# Tuning a minibinder against an SGNH/GDSL hydrolase family protein

The target is an SGNH/GDSL hydrolase family protein: MKILLSAILFSFLTSGCTKQAPMINEPATNQTTTPSNGTGNFTYLALGDSYTIGESVKQAASFPYQLQGLLKAQNITVANPKIIATTGWTTDELQAAIKRENLNGTFSFVTLLIGVNNQYRGYPLSTYKKEFSELLQTAIAYAGGNKTRVFVVSIPDWGATPFGKNSGRNTQTVATEIDSFNAANQEITLAAGVSYTNITPASRNAATDLSLVADDGLHPSAKMYAEWASSISTKVAAVLK

The starting minibinder is: MDAGLTRAERRAAYREIRRNNPVFLRTAEAWLRRHDLGRLREFKELNRAAARGDVASKQEFFRQAHELIDDIL

In silico complex, binder last:
Amino acid sequence: MKILLSAILFSFLTSGCTKQAPMINEPATNQTTTPSNGTGNFTYLALGDSYTIGESVKQAASFPYQLQGLLKAQNITVANPKIIATTGWTTDELQAAIKRENLNGTFSFVTLLIGVNNQYRGYPLSTYKKEFSELLQTAIAYAGGNKTRVFVVSIPDWGATPFGKNSGRNTQTVATEIDSFNAANQEITLAAGVSYTNITPASRNAATDLSLVADDGLHPSAKMYAEWASSISTKVAAVLK
Amino acid sequence: MDAGLTRAERRAAYREIRRNNPVFLRTAEAWLRRHDLGRLREFKELNRAAARGDVASKQEFFRQAHELIDDIL
């Protein structure tokens, strides 16, 4: 079981040819372990879980990669996203993973989408509030302390999917709990002066439109991720232009 | 509703329905295909043996299905 969770980590660590000097000048290299096919002016760190890594879709169809493409279409060139995300992660597992990655430098902007697995596994909302607050501060630090360069995304409602409807869980209870987790992350996010993108209503359209669900019957399709990426890109472009 | 069943019996019936649900099988197999092809083959064989009435295979199939529920989201 645990071995399976580690197999889906597709994080790119771009290598920096920049010598590790005490002075870090301008090159927030995108971890530079992989020179991307597009050296962007901007760098992007995506933090999350299955909804960020793109479980059941190709990486190009995940919302971080679709966001990169939408920004490029607006003449905002972003290097390939650095992704710290794995299917199944809760807030504390993401925290541990970020610490293990021990990234050098900062990023032009950061997205944070986390908490569905805290709800799904029945973890306390109070623990989520504390750990989400810590993750938000970590995201701000990786944005160079610039809170206008951090973009929190709400938790989608997995109860609206075919999997959710057949899970044996009451879908209204799931919706209510997802709303409670999102009320908490929204309050914390806005109090910190950070951008909040609410994709949760869009995620509920999966209840009546199966083209929004991947072939696994649970995770978003490329089409659903395009809707999320479009909403996020509006906010990112407003800050980076 | 489940008139006449205890709470425990209702939970067991819901878990059994969920594990045999074609949507759950689709989700679980998709996850195993991406993460562990060897486990996918075992999981599918256990399900087929369970369908033929092999009690031990049915028990092991549901044990593995229950473990996967926590990891697929």

Every structure and binding effect described here comes from computation, not measurement.

## Step 1

What happens if the binder changes V to R at position 23, L to A at position 32 and H to Y at position 35?

The modelled interaction gets weaker, so the starting design remains the template, the design each step builds on. All three positions lie in helix 2. Binder V23 rests against target P162, F163 and N166, binder H35 hydrogen-bonds to target E55, and binder L32 has no lasting contact. The variant cannot be placed reliably. Arginine may suit the largely nonpolar patch poorly, but no single mutation can be blamed.

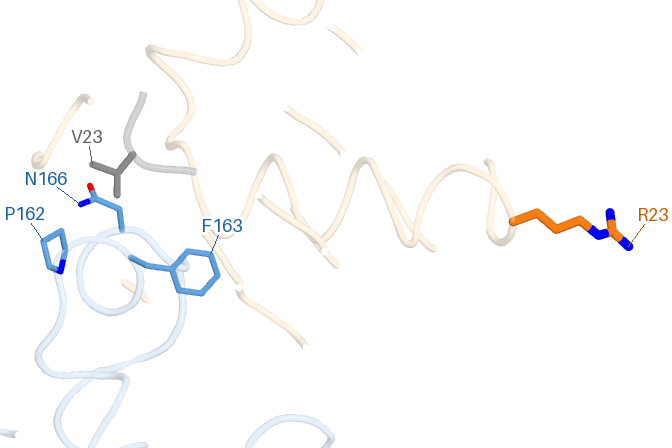
V to R at position 23, overlaid on the template's pose, with the old side chain gray, the new one orange and target P162, F163 and N166 blue. These views use one predicted model apiece and draw its polar contacts as dashes; the discussion ignores those that don't recur across predictions.

## Step 2

How does helix 2 take R to I at position 26, A to P at position 30 and H to Y at position 35?

The result is a weaker modelled interaction, and the template stays. Binder R26 hydrogen-bonds to the backbone of target D215, while binder A30 and H35 meet target D216 and E55, respectively. The new pose is uncertain. Isoleucine's side chain cannot hydrogen-bond and proline tends to disrupt helices, so either could contribute, as could the tyrosine.

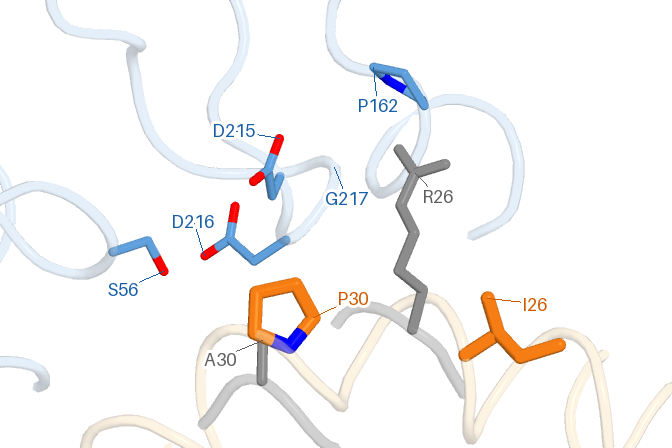
R to I at position 26 and A to P at position 30, overlaid on the template's pose near target D215, D216 and G217.

## Step 3

Does Q to R at position 64, in helix 4, make a difference?

It weakens the modelled interaction and is set aside. Binder Q64 has no steady partner on the target, and the variant has no dependable pose, so the contacts do not explain the loss.

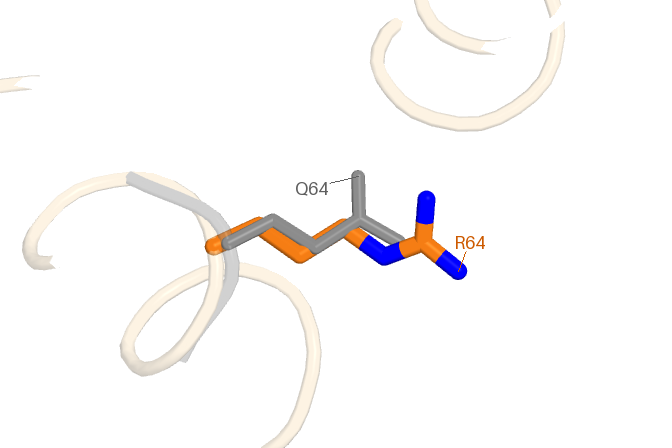
Q to R at position 64, overlaid on the template's pose, with no target residue near enough to draw.

## Step 4

What about H to R at position 35?

The modelled interaction gets stronger, and this variant becomes the template. Where histidine hydrogen-bonds to target E55, arginine forms a salt bridge with it and adds a hydrogen bond to target T87 as the pose shifts. A longer, reliably positive side chain probably suits this acidic loop residue better.

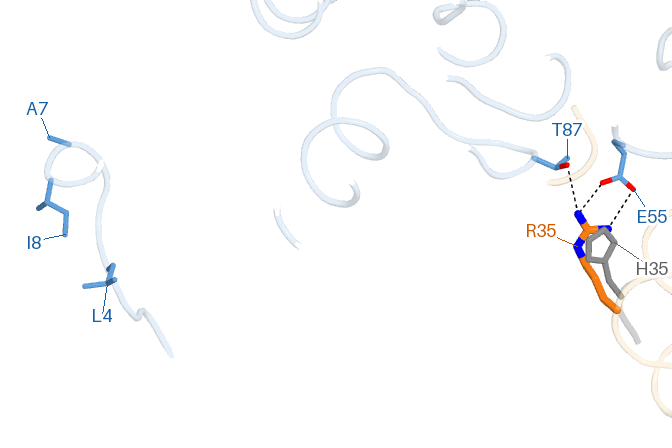
H to R at position 35, beside target E55 and T87.

## Step 5

What follows from N to H at position 21, R to Y at position 35 and D to K at position 71?

A much weaker modelled interaction follows, and none is kept. In the template, binder loop residue N21 hydrogen-bonds to the backbone of target N166, binder R35 pairs with target E55, and binder D71 grazes target T87 and G88. The variant's placement is unclear. Losing the salt bridge is a plausible cause, though this step does not isolate it.

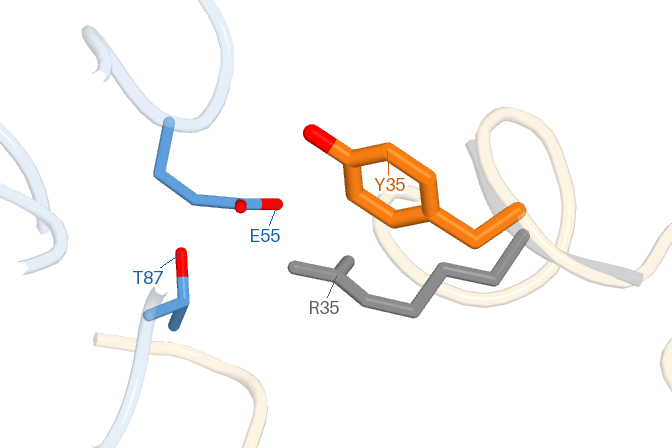
R to Y at position 35, overlaid on the template's pose near target E55 and T87.

## Step 6

How does the binder respond to R to H at position 34?

Its modelled interaction weakens sharply, so arginine stays. From helix 2, binder R34 lies against target E55 and S56 and forms a salt bridge with the glutamate. Histidine, which yields no reliable pose, is shorter and mostly neutral, so it probably cannot maintain that pairing.

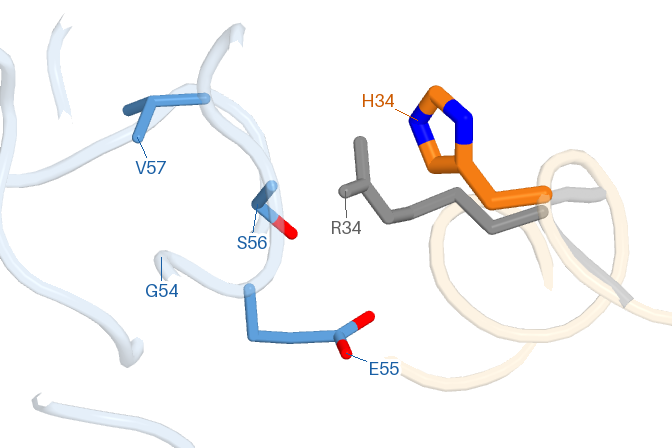
R to H at position 34, overlaid on the template's pose near target E55, S56 and V57.

## Step 7

What does I to V at position 69, in the binder's tail loop, do?

The modelled interaction is about the same, and the template keeps isoleucine. Although the pose shifts, both residues hydrogen-bond to target Y120 through their own backbone, which may be why trimming the side chain matters little.

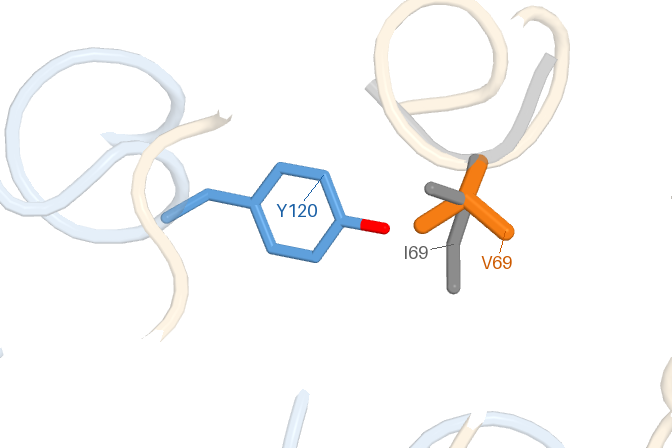
I to V at position 69, beside target Y120.

## Step 8

What if R to Y at position 35 comes alone?

The modelled interaction becomes far weaker, leaving the template unchanged. Arginine's links to target E55 and T87 give way to an uncertain pose. Tyrosine can hydrogen-bond, but its bulky, uncharged ring seems a poor match here. This mutation alone could account for the loss in step 5.

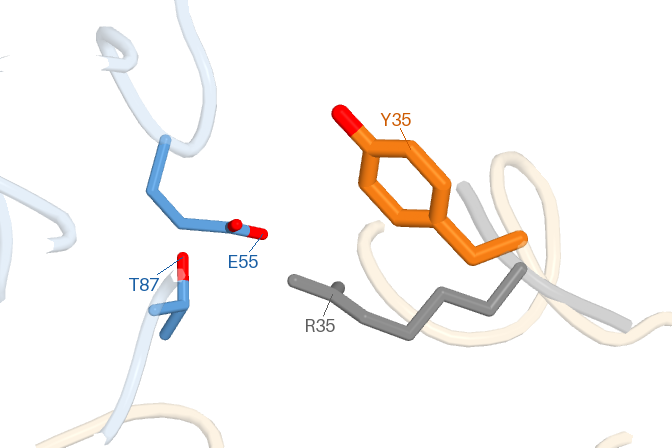
R to Y at position 35, superimposed on the template's pose with target E55 and T87.

## Step 9

How do T to Y at position 27, D to N at position 71 and L to Q at position 73 fare together?

They greatly weaken the modelled interaction and are dropped. Binder T27 fits against target F163 and L218 and hydrogen-bonds to the backbone of target D216. Binder L73 nestles among target V116, Y120, W158 and L218, whereas binder D71 makes only glancing contact. No clear pose emerges. Crowding at position 27 and a polar amide in the hydrophobic pocket are both possible causes.

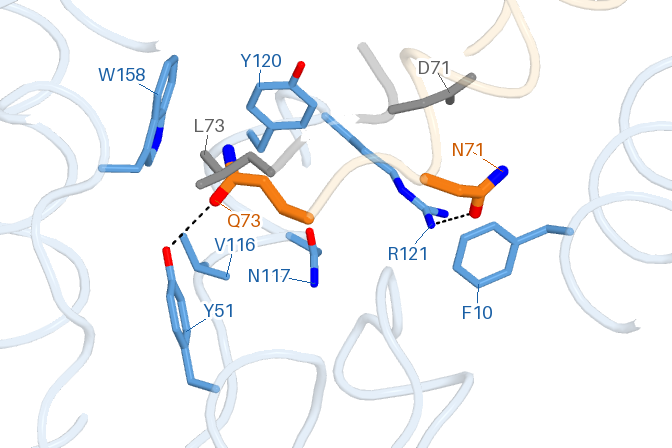
L to Q at position 73 and D to N at position 71, with target V116, Y120, R121 and W158.

## Step 10

What is the effect of V to Y at position 23?

The modelled interaction is much weaker, so valine remains. It sits against target P162 and F163, while the tyrosine variant finds no convincing placement. An aromatic ring could in principle stack on those residues, but the site appears to favor something compact.

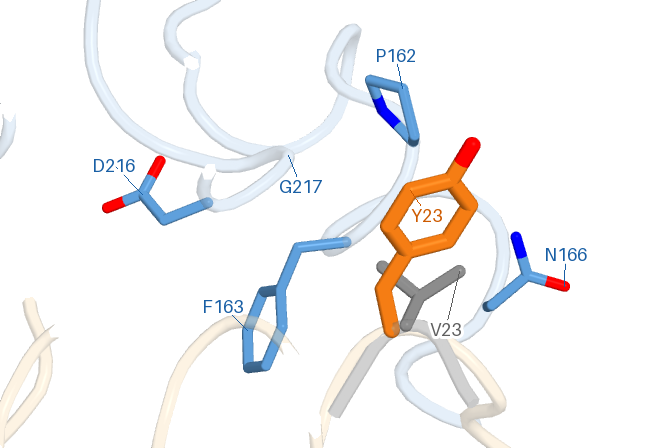
V to Y at position 23, near target P162, F163 and N166.

## Step 11

Where does R to A at position 26 lead?

It leads to a far weaker modelled interaction and is not carried forward. Binder R26 hydrogen-bonds to the backbone of target D215 and leans on target D216. Alanine leaves the pose unresolved, perhaps because it lacks the reach and charge to engage this acidic loop.

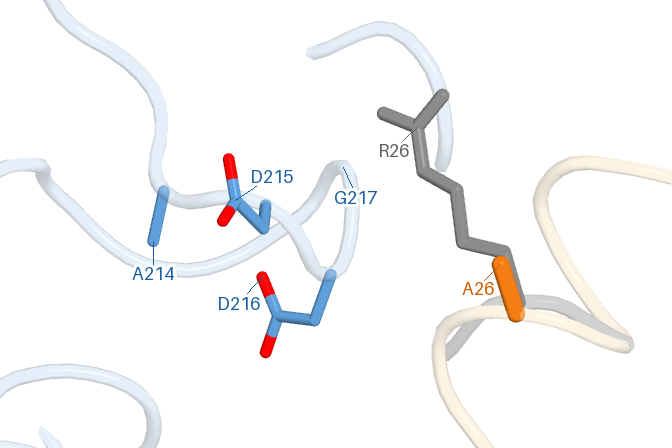
R to A at position 26, overlaid on the template's pose near target D215 and D216.

## Step 12

And I to H at position 72, back in the tail?

The modelled interaction loses a great deal of strength, and the template holds. Binder I72 lies against the ring of target F163. The histidine variant cannot be positioned with confidence, and its greater polarity may spoil that hydrophobic contact.

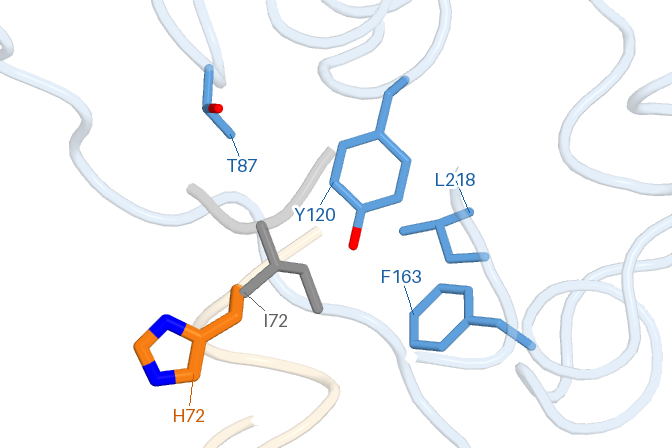
I to H at position 72, with target Y120, F163 and L218.

## Step 13

What comes of Y to F at position 14, Q to R at position 64 and D to L at position 70?

The modelled interaction grows much stronger, making this the new template. Positions 14, in helix 1, and 64 have no steady target contact before or after. Binder D70 rests against target R121, whereas its leucine replacement hydrogen-bonds to that arginine through the binder's backbone.

The pose also shifts. Binder V23 gains a backbone hydrogen bond to target N166, and binder F24 settles against target F163 and N166. Meanwhile, binder R26 releases target D215 and D216, and binder T27 leaves target L218. The gain may come from this reseating, but no mutation can take sole credit. One of them weakens the modelled interaction on its own in step 3, so its effect either depends on context or is outweighed here.

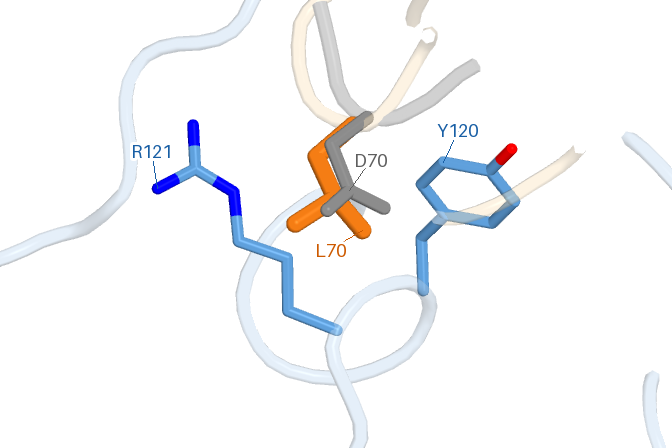
D to L at position 70, beside target Y120 and R121.

## Step 14

How does the tail handle L to I at position 70, D to R at position 71 and I to K at position 72?

The modelled interaction weakens greatly, and all three are discarded. In the template, binder L70 bonds to target R121, which binder D71 brushes. Binder I72 now touches target Y120, F163 and L218, and its backbone hydrogen-bonds to target H219. The variant has no trustworthy pose. Lysine in those nonpolar surroundings could be costly, as could extra positive charge near target R121.

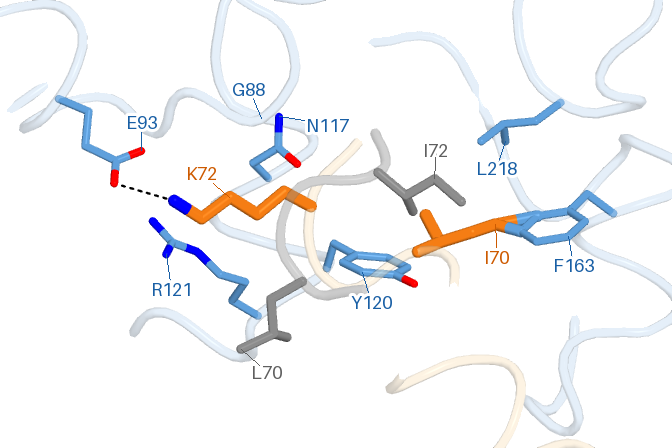
I to K at position 72 and L to I at position 70, with target Y120, R121, F163 and L218.

## Step 15

What happens with F to N at position 62, L to F at position 70 and D to Q at position 71?

The modelled interaction ends up much weaker, so the template stands. Binder F62, in helix 4, covers target S167 and G168, while asparagine makes no lasting contact. Binder F70 rests on target R121 in place of the backbone hydrogen bond, and position 71 still only skims the target.

As the pose moves, binder L5 and A13 reach target G122 and R169, respectively. However, binder N21 and V23 lose contacts with target N166, and binder F24 leaves target F163. The new contacts apparently fail to make up for the old.

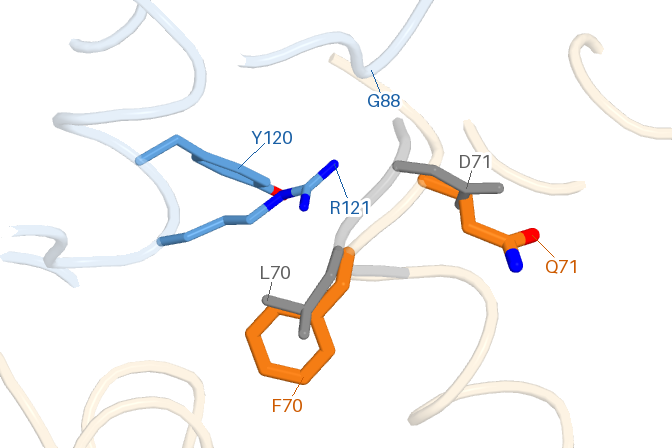
L to F at position 70 and D to Q at position 71, near target G88, Y120 and R121.

## Step 16

What do R to F at position 34, L to F at position 70 and L to F at position 73 bring?

They bring a far weaker modelled interaction and are not kept. Binder R34 forms a salt bridge with target E55, binder L70 bonds to target R121, and binder L73 occupies the hydrophobic pocket. The variant's pose is in doubt. Phenylalanine cannot form the salt bridge and may overfill the pocket, but these effects are not separated.

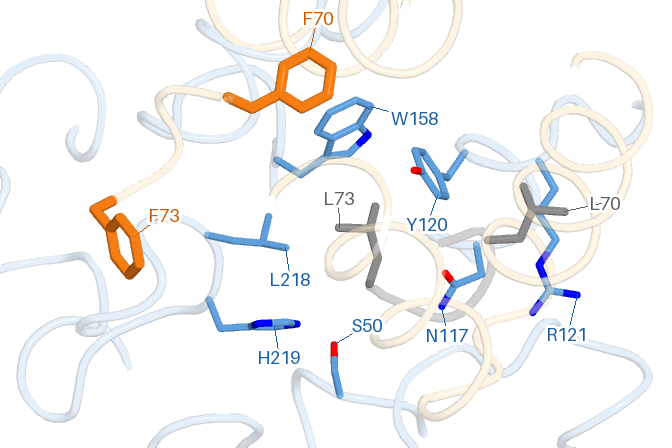
L to F at positions 73 and 70, overlaid on the template's pose near target Y120, R121, W158 and L218.

## What the target favors

The best design overall is the template from step 13: MDAGLTRAERRAAFREIRRNNPVFLRTAEAWLRRRDLGRLREFKELNRAAARGDVASKQEFFRRAHELILDIL

It carries Y to F at position 14, H to R at position 35, Q to R at position 64 and D to L at position 70. Its modelled interaction is much stronger than the starting design's, and its interface is predicted with confidence.

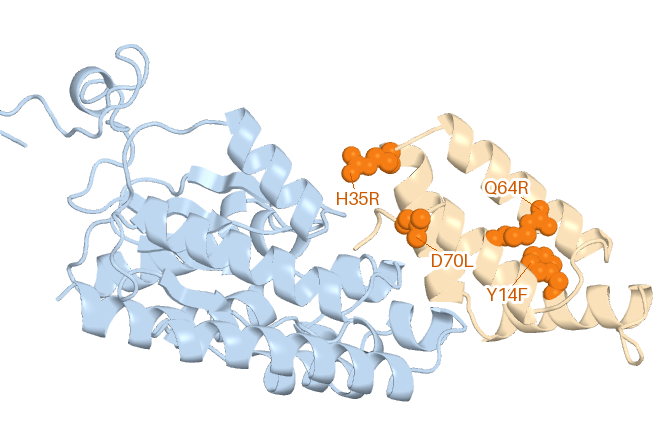
The final complex, with the target pale blue, the binder pale orange and the side chains that differ from the start as orange spheres.

The predictions favor a hydrophobic tail. Binder I72 and L73 together engage target V116, Y120, W158, F163 and L218, while the tail's backbone hydrogen-bonds to target G88, N117, R121 and H219. Around target F163 and N166, the binder offers compact V23 and T27, aromatic F24 and hydrogen-bonding N21. Nearby, the rings of binder F62 and H66 meet the target loop from S167 to R169.

Near target E55, the predictions favor arginine at binder positions 34 and 35, although only R34 retains its salt bridge in the final pose. Arginine also beats alanine at position 26 in the earlier pose, though its contacts later disappear.

The predictions argue against tyrosine at binder positions 23 and 35 and histidine at 34 and 72. Less certainly, because these mutations come in groups, they also disfavor proline within helix 2, losing the ring at position 62, a charge at 72, and a polar or bulkier residue at 73.